# Side-chain choices in a minibinder for an FAD-dependent oxidoreductase

The target is an FAD-dependent oxidoreductase from Parasphingorhabdus sp., possibly a single domain of it.

Target sequence: MNAPVIMDDKQDNASRQARERLVVIGNGMAGCRAVEEILSRDASRYAITIFGAEPRVNYDRIMLSPVLAGDKSFEEIIINDQGWYDDNGIELVSGDAIIAIKREAMEVVSASGRVTPYDRLLIATGSDPF

Starting minibinder sequence: QSEDEDGIARFRLLDRDGRIVTAEFDRDEGRITRVTDEDGNELSVEELRKLSKEDNVLIFADPREAAALSLFIDMLDQ

Computed backbone of the complex, before any changes:
Amino acid sequence: MNAPVIMDDKQDNASRQARERLVVIGNGMAGCRAVEEILSRDASRYAITIFGAEPRVNYDRIMLSPVLAGDKSFEEIIINDQGWYDDNGIELVSGDAIIAIKREAMEVVSASGRVTPYDRLLIATGSDPF
Amino acid sequence: QSEDEDGIARFRLLDRDGRIVTAEFDRDEGRITRVTDEDGNELSVEELRKLSKEDNVLIFADPREAAALSLFIDMLDQ
């Protein structure tokens, strides 16, 4: 069973327009764990966009050294694969770091020039805050 | 880690000047117990909610506090 029975692309788009917009700066373990908790409590609470500076899905960074040494594949250390983002209606904008927060406008600006509005902003860059 | 030892999760918001306001959240009681600014001045929960409604920027750095995050956000939105 495809566990939403709903046509995800169409219904997700309409539902996103009706929900408050959560923008998450950080597609690492802190950001994705926060999103997992938000979804587990109320999956319809937000329209979620995650920005990550790396052009990758969330992975276990502690395990990167074994991958570089050739002892594991990168796929083995993925925490949230693309399917997780897709199944939960999350827009992942990877490889495009946020470079500015326009707080008066409630918008973030990415390195590529994308301007994304938010209703709530979560800065989740791990131990190195913005 | 301090949140597990005392049952308190610590969440941070930005005020309008870009300064940090820290909210202590009791995971067992499900409530905000203390709000302080960078100078150590205490703020009310109502003042915290006002800040959240105006700018709504939350800093979350520790995935171990994630279980309390959704409840904390619900308290802000009241």

All structures and binding outcomes here come from computation, and none has been measured.

## The binder's third helix and fourth strand

Trial 1 applies L69V+S70E+L76D to the binder's third helix. L69 rests on target A34, S70 lies against target E37 and R41, and L76 grazes target R120. The combination is predicted to be severely damaging, so the starting design remains the running best. The variant has no reliable placement on the target. A glutamate beside target E37 could be repelled, but its effect cannot be separated from the others.

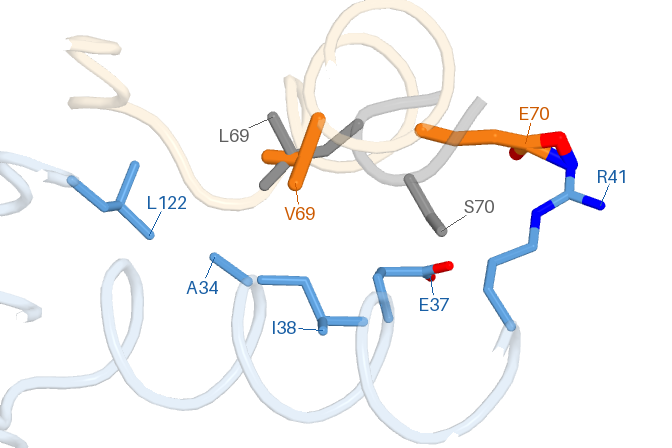
Binder S70E and L69V near target A34, E37 and R41, with old side chains in gray, new ones in orange and target residues in blue. Here and below, any dashes link polar atoms that lie close in one sampled model; the text follows the consensus of the predictions, so the two can differ.

Trial 2 is G18L+V57L+D77Q. Binder G18 brushes target R103, V57 on the fourth strand sits against target Y118, L121 and I123, and D77 forms salt bridges with target R45 and R120. This set is predicted to be very damaging, and no dependable complex emerges. Glutamine cannot supply the charge that pairs with those arginines, which may be part of the cost.

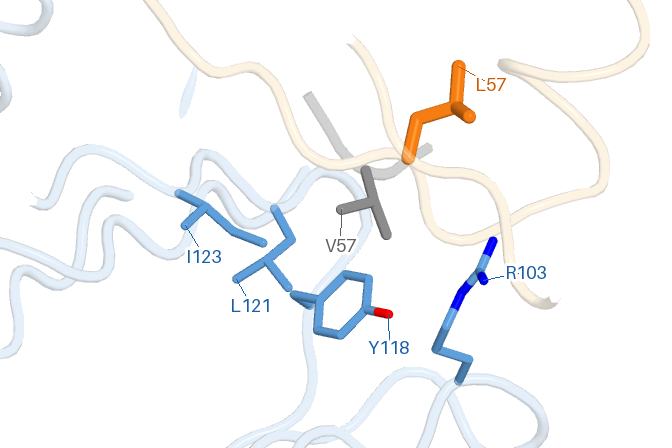
Binder V57L, overlaid on the running best's pose, with target Y118, L121 and I123.

In trial 3, R16V+G18K+F60M changes two binder residues at the fringe of target R103, along with F60, which contacts target A30, A34 and L122 and shares a backbone hydrogen bond with target I123. The result is predicted to be strongly damaging, with the binding mode left uncertain. Methionine may fill that hydrophobic patch less well than a flat ring, and lysine could be unwelcome near target R103.

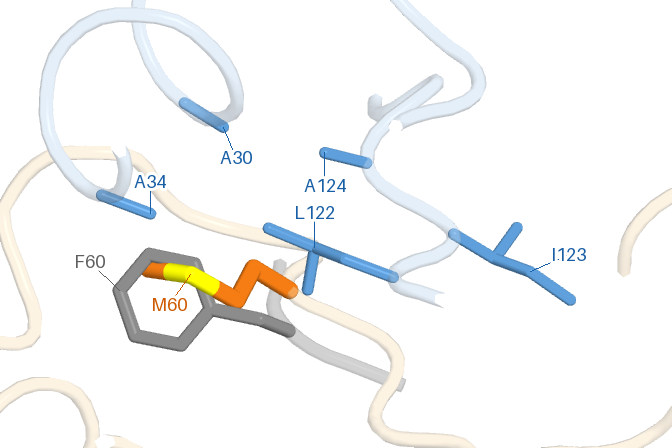
Binder F60M beside target A30, A34, L122 and I123.

Trial 4 introduces aromatic rings through L14Y+D15F+A66Y. Binder L14 leans on target R103, D15 hydrogen bonds to it through the backbone, and A66 meets target R33. Together the substitutions are predicted to be highly damaging, and the new contacts cannot be read with confidence. Tyrosine may be too large where binder A66 approaches the target helix, though either other change could contribute.

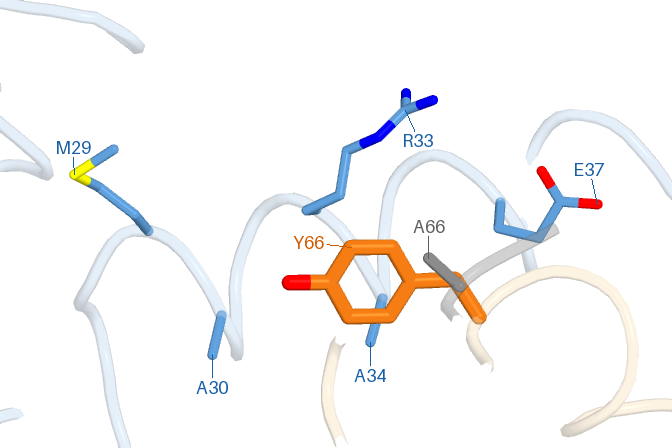
Binder A66Y against target A30, R33, A34 and E37.

Trial 5 tests L69W alone, at the binder leucine that touches target A34. It is predicted to be very damaging. The modelled tryptophan keeps that contact and also reaches target I38 and L122, so the contacts alone do not explain the loss. Perhaps the bulky ring strains the surrounding packing: touching more residues need not mean fitting better.

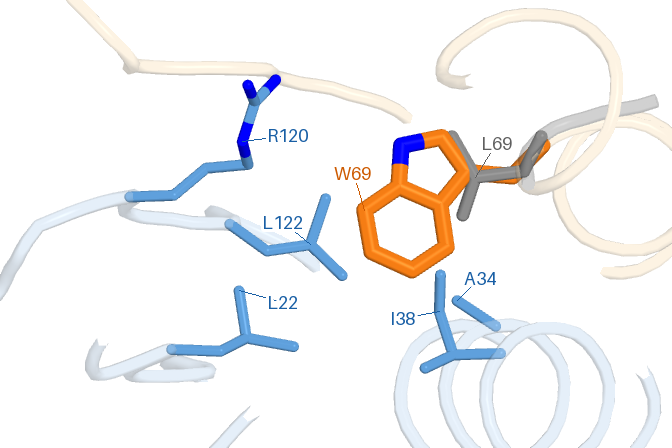
Binder L69W among target A34, I38 and L122.

Trial 6 combines F60M+S70T+D74L. Binder F60 covers target A30, A34 and L122, S70 adjoins target E37 and R41, and D74 makes a salt bridge with that arginine. The trio is predicted to be severely damaging and yields no trustworthy arrangement. Leucine cannot keep the charge pair, and the ring at 60 is again missing, but neither loss is tested alone.

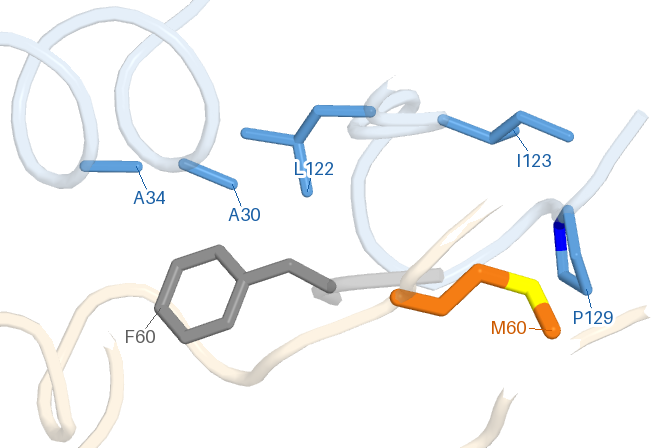
Binder F60M, superimposed on the running best's pose, near target A30, A34 and L122.

## Around target R41 and the D119 to I123 segment

Trial 7 makes N56I+L69N+L76A. Binder N56 hydrogen bonds with target R120 and the backbones of target D119 and L121, while L69 contacts target A34 and L76 skims target R120. The prediction is that this is strongly damaging, with no settled docking position. Plausibly, isoleucine forfeits side-chain hydrogen bonds while asparagine at 69 puts a polar group in nonpolar surroundings.

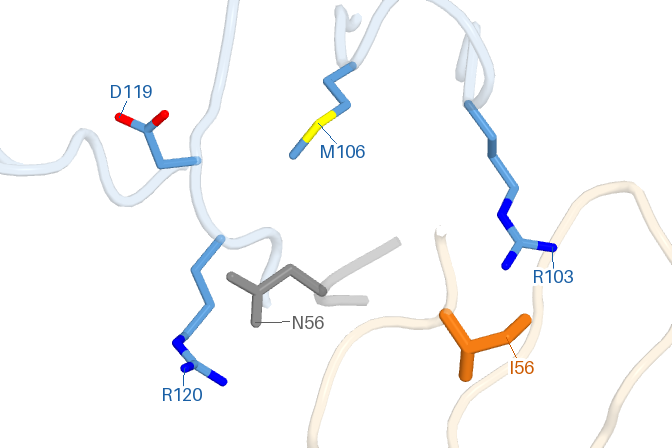
Binder N56I, placed on the running best's pose, with target R103, D119 and R120.

With S70R+D74H+L76Q, trial 8 alters binder S70, next to target E37 and R41, D74, the salt-bridge partner of target R41, and L76, at the edge of target R120. It is predicted to be highly damaging, and the complex is poorly defined. Adding a positive charge while removing a negative one probably makes this face less suited to target R41.

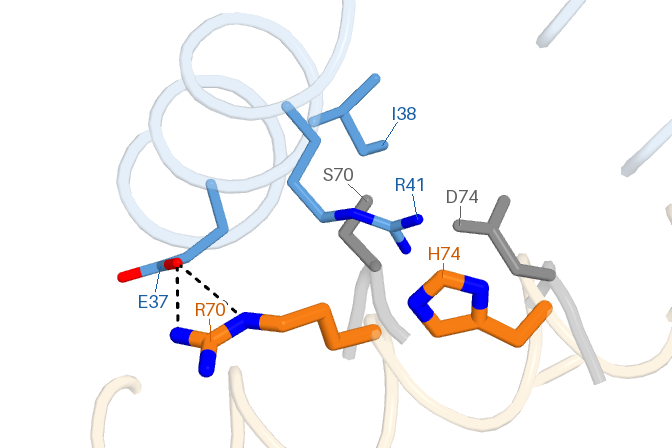
Binder S70R and D74H facing target E37, I38 and R41.

Trial 9 is V57S+L58K+P63K. Binder V57 contacts target Y118, L121 and I123, and P63 touches target A30 and R33. Binder L58 pairs its backbone with target L121 and I123, as neighbouring strands do in a sheet, and lays its side chain on target L122. These changes are predicted to be severely damaging, leaving no credible bound structure. The likely problem is the loss of hydrophobic packing on both faces of the paired strands, although replacing proline may matter too.

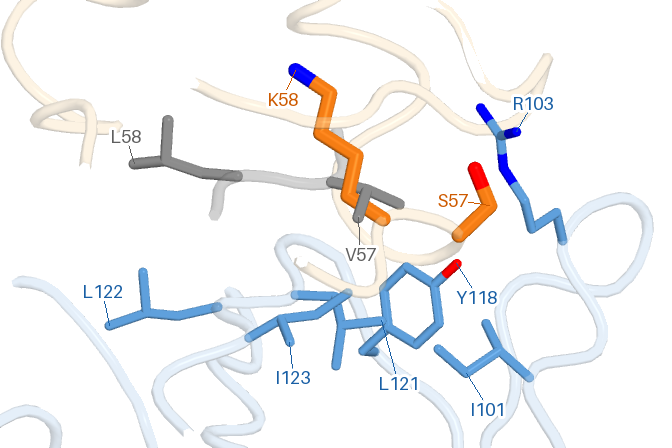
Binder V57S and L58K, overlaid on the running best's pose, alongside target Y118, L121, L122 and I123.

## The helical face and the neighbouring strand

Trial 10 makes the single substitution A66Q where the binder meets target R33. Glutamine is predicted to be very damaging, and the binder's position becomes uncertain. Alanine's methyl group lets helices approach closely, so a longer side chain may hold them apart.

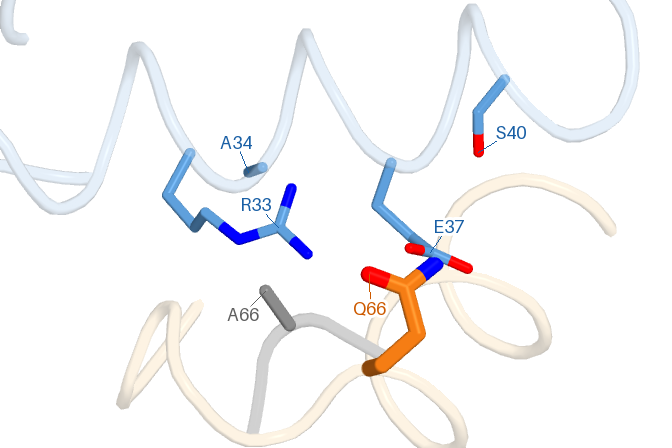
Binder A66Q, set on the running best's pose, near target R33, A34 and E37.

In trial 11, I73N replaces the binder isoleucine resting on target I38. This is predicted to be strongly damaging, with no reliable new contacts. Two isoleucines can exclude water together, whereas a buried asparagine needs hydrogen-bond partners that this spot probably lacks.

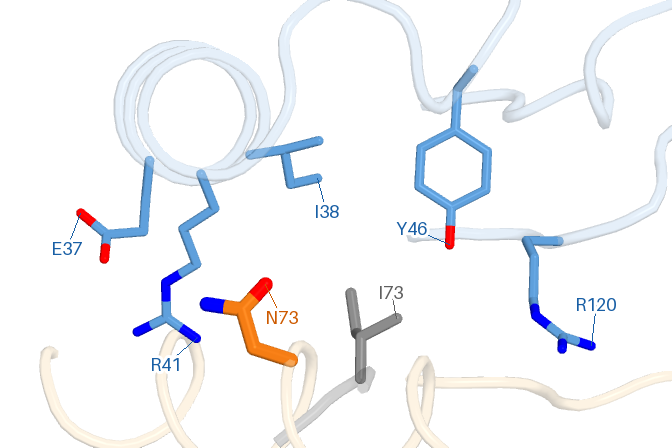
Binder I73N with target I38, R41 and Y46.

Trial 12 tries A66H at the binder alanine facing target R33. Histidine is predicted to be highly damaging, and no clear binding mode results. As with glutamine and tyrosine, limited room is a reasonable explanation.

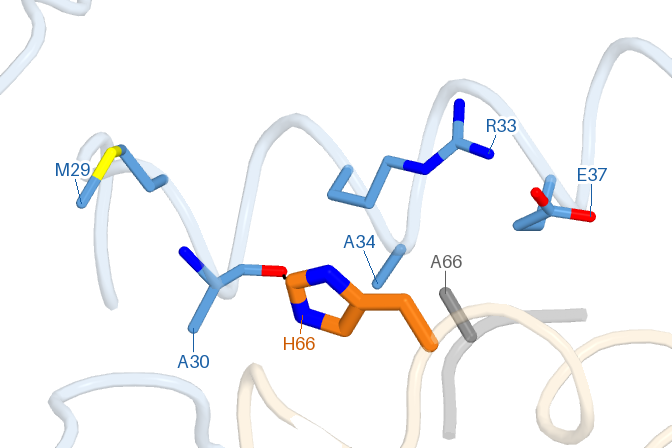
Binder A66H beside target A30, R33 and A34.

Trial 13 is L76R, at a binder residue in only marginal contact with target R120. The substitution is predicted to be severely damaging, leaving the docking unresolved. So faint a contact does not explain so large a loss. Repulsion from target arginines is possible, but aspartate, alanine and glutamine here also appear in damaging combinations, so leucine might instead support the binder's own fold.

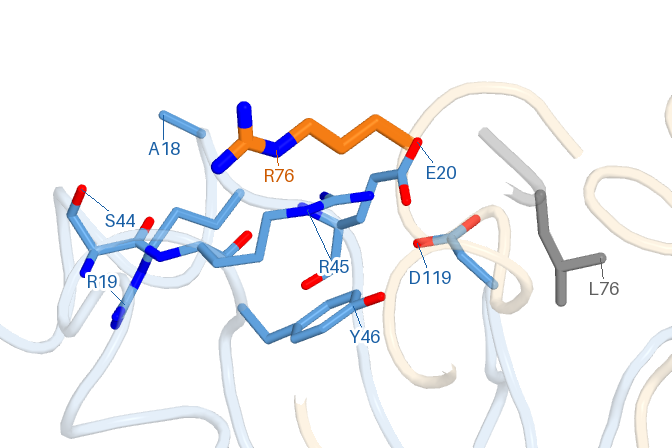
Binder L76R, superimposed on the running best's pose, near target R19, R45, Y46 and D119.

Trial 14 brings L58I+S70D+L71E. Binder L58 pairs with the target strand and touches target L122, S70 meets target E37 and R41, and L71 lies along target R41. The set is predicted to be very damaging and gives no convincing complex. Acids might seem suited to an arginine, but target E37 could repel aspartate at 70, and isoleucine's different branching could disturb the strand packing.

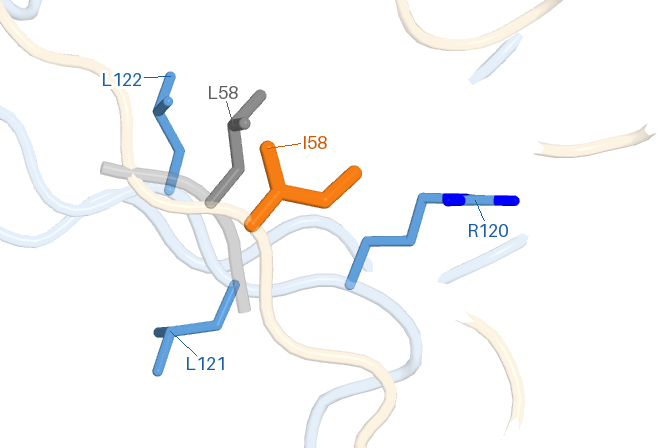
Binder L58I next to target R120, L121 and L122.

In trial 15, F60A+S70N+L71R changes the binder ring over target A30, A34 and L122, plus two helix residues touching target R41. The outcome is predicted to be strongly damaging, without a dependable placement. Alanine probably leaves a cavity, and arginine at 71 may repel target R41.

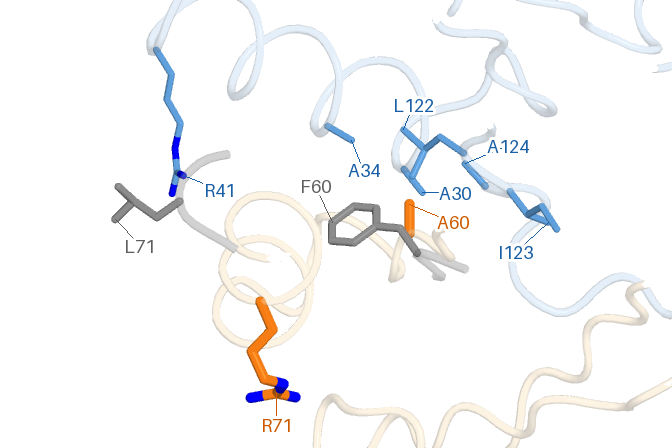
Binder F60A and L71R with target A30, A34, R41 and L122.

Trial 16, A66E, puts an acid at the binder position touching target R33. It is predicted to be highly damaging, and the structure is too uncertain to show a salt bridge. Glutamine, histidine and glutamate each do harm alone, which suggests that size matters more here than charge.

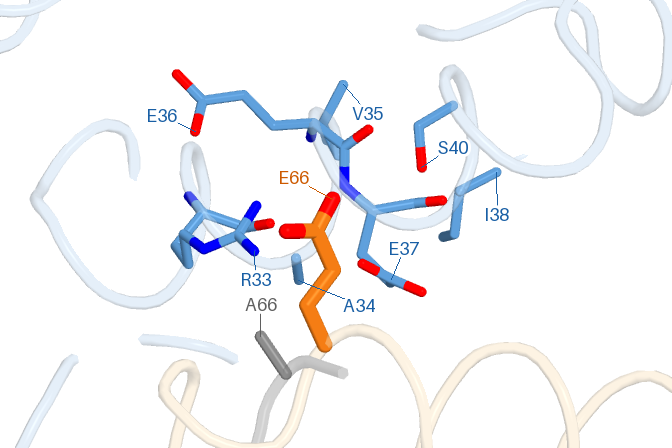
Binder A66E, overlaid on the running best's pose, by target R33, A34 and E37.

## Around target R103 and R120

Trial 17, still built on the starting design, makes L14F where the binder's first strand leans on target R103. Phenylalanine is predicted to be advantageous, and this variant becomes the running best. Binder F14 contacts the same arginine, so the gain may come from a better fit between a flat ring and arginine's planar guanidinium group. Tyrosine could do likewise, but in trial 4 any benefit may be masked by D15F and A66Y.

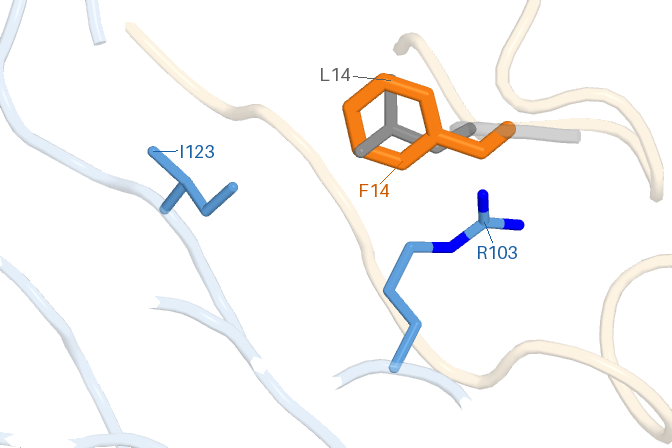
Binder L14F with target R103 and I123.

Trial 18 adds Q1S+S52F+V57I to the design carrying L14F. Binder Q1 and S52 have no persistent target contact, while V57 sits against target Y118, L121 and I123. The combination is predicted to be advantageous, and all three substitutions are kept.

Binder F52 now rests on target R120, I57 keeps valine's partners and reaches target R103, and S1 still makes no lasting contact. In exchange, binder N56 loses its hydrogen bond to the target D119 backbone and its packing against target R120, though it still hydrogen bonds to that arginine. Another ring against an arginine and a slightly fuller hydrophobic patch are both plausible reasons for the gain, but neither is isolated.

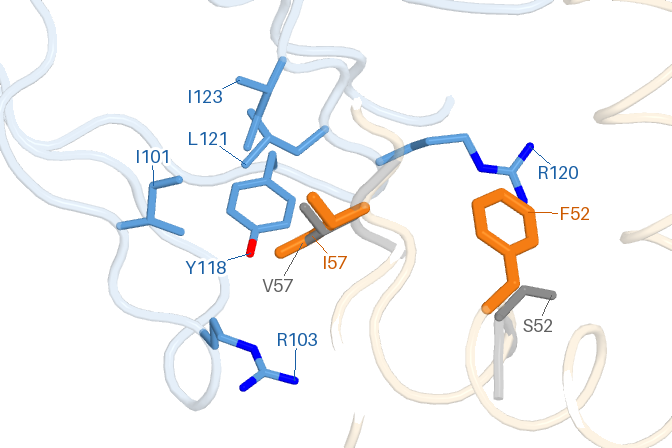
Binder V57I and S52F among target R103, Y118, R120, L121 and I123.

## The whole interface

The overall best design carries Q1S+L14F+S52F+V57I. Relative to the start, these substitutions are predicted to be strongly advantageous, and the interface is modelled with confidence.

Final sequence: SSEDEDGIARFRLFDRDGRIVTAEFDRDEGRITRVTDEDGNELSVEELRKLFKEDNILIFADPREAAALSLFIDMLDQ

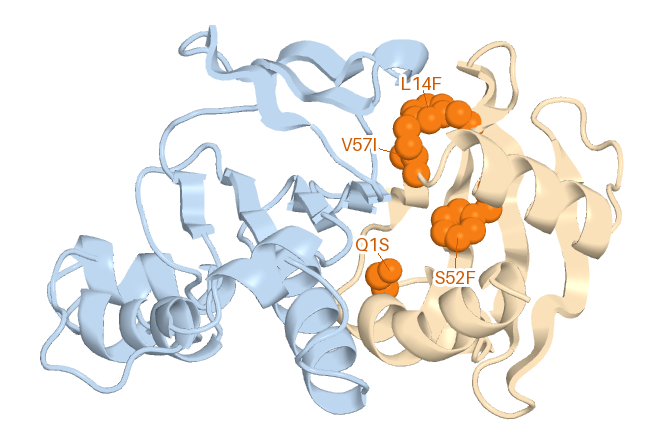
The final complex, with the target in pale blue, the binder in pale orange and side chains that differ from the start as orange spheres.

The predictions favor a hydrophobic binder strand at 57 to 60 that pairs with target L121 to I123, with isoleucine at 57, leucine at 58 and phenylalanine at 60, preceded by a hydrogen-bonding N56. They also favor rings against the target's arginines: binder F14 on target R103 and, less certainly, binder F52 on target R120. The best design keeps acids at binder 55, 74 and 77, paired with target R103, R41 and R120 respectively.

On the binder's third helix, the predictions favor a small alanine at 66, leucine at 69 and 76, and isoleucine at 73, even though 73 and 76 make no steady target contact in the final model. Serine at 70 is also worth keeping, although it is only ever changed in combinations. The clearest things to avoid are larger side chains at 66, tryptophan at 69, asparagine at 73 and arginine at 76. The combined trials also argue against making the strand polar, giving up the ring at 60 or neutralizing the acids at 74 and 77.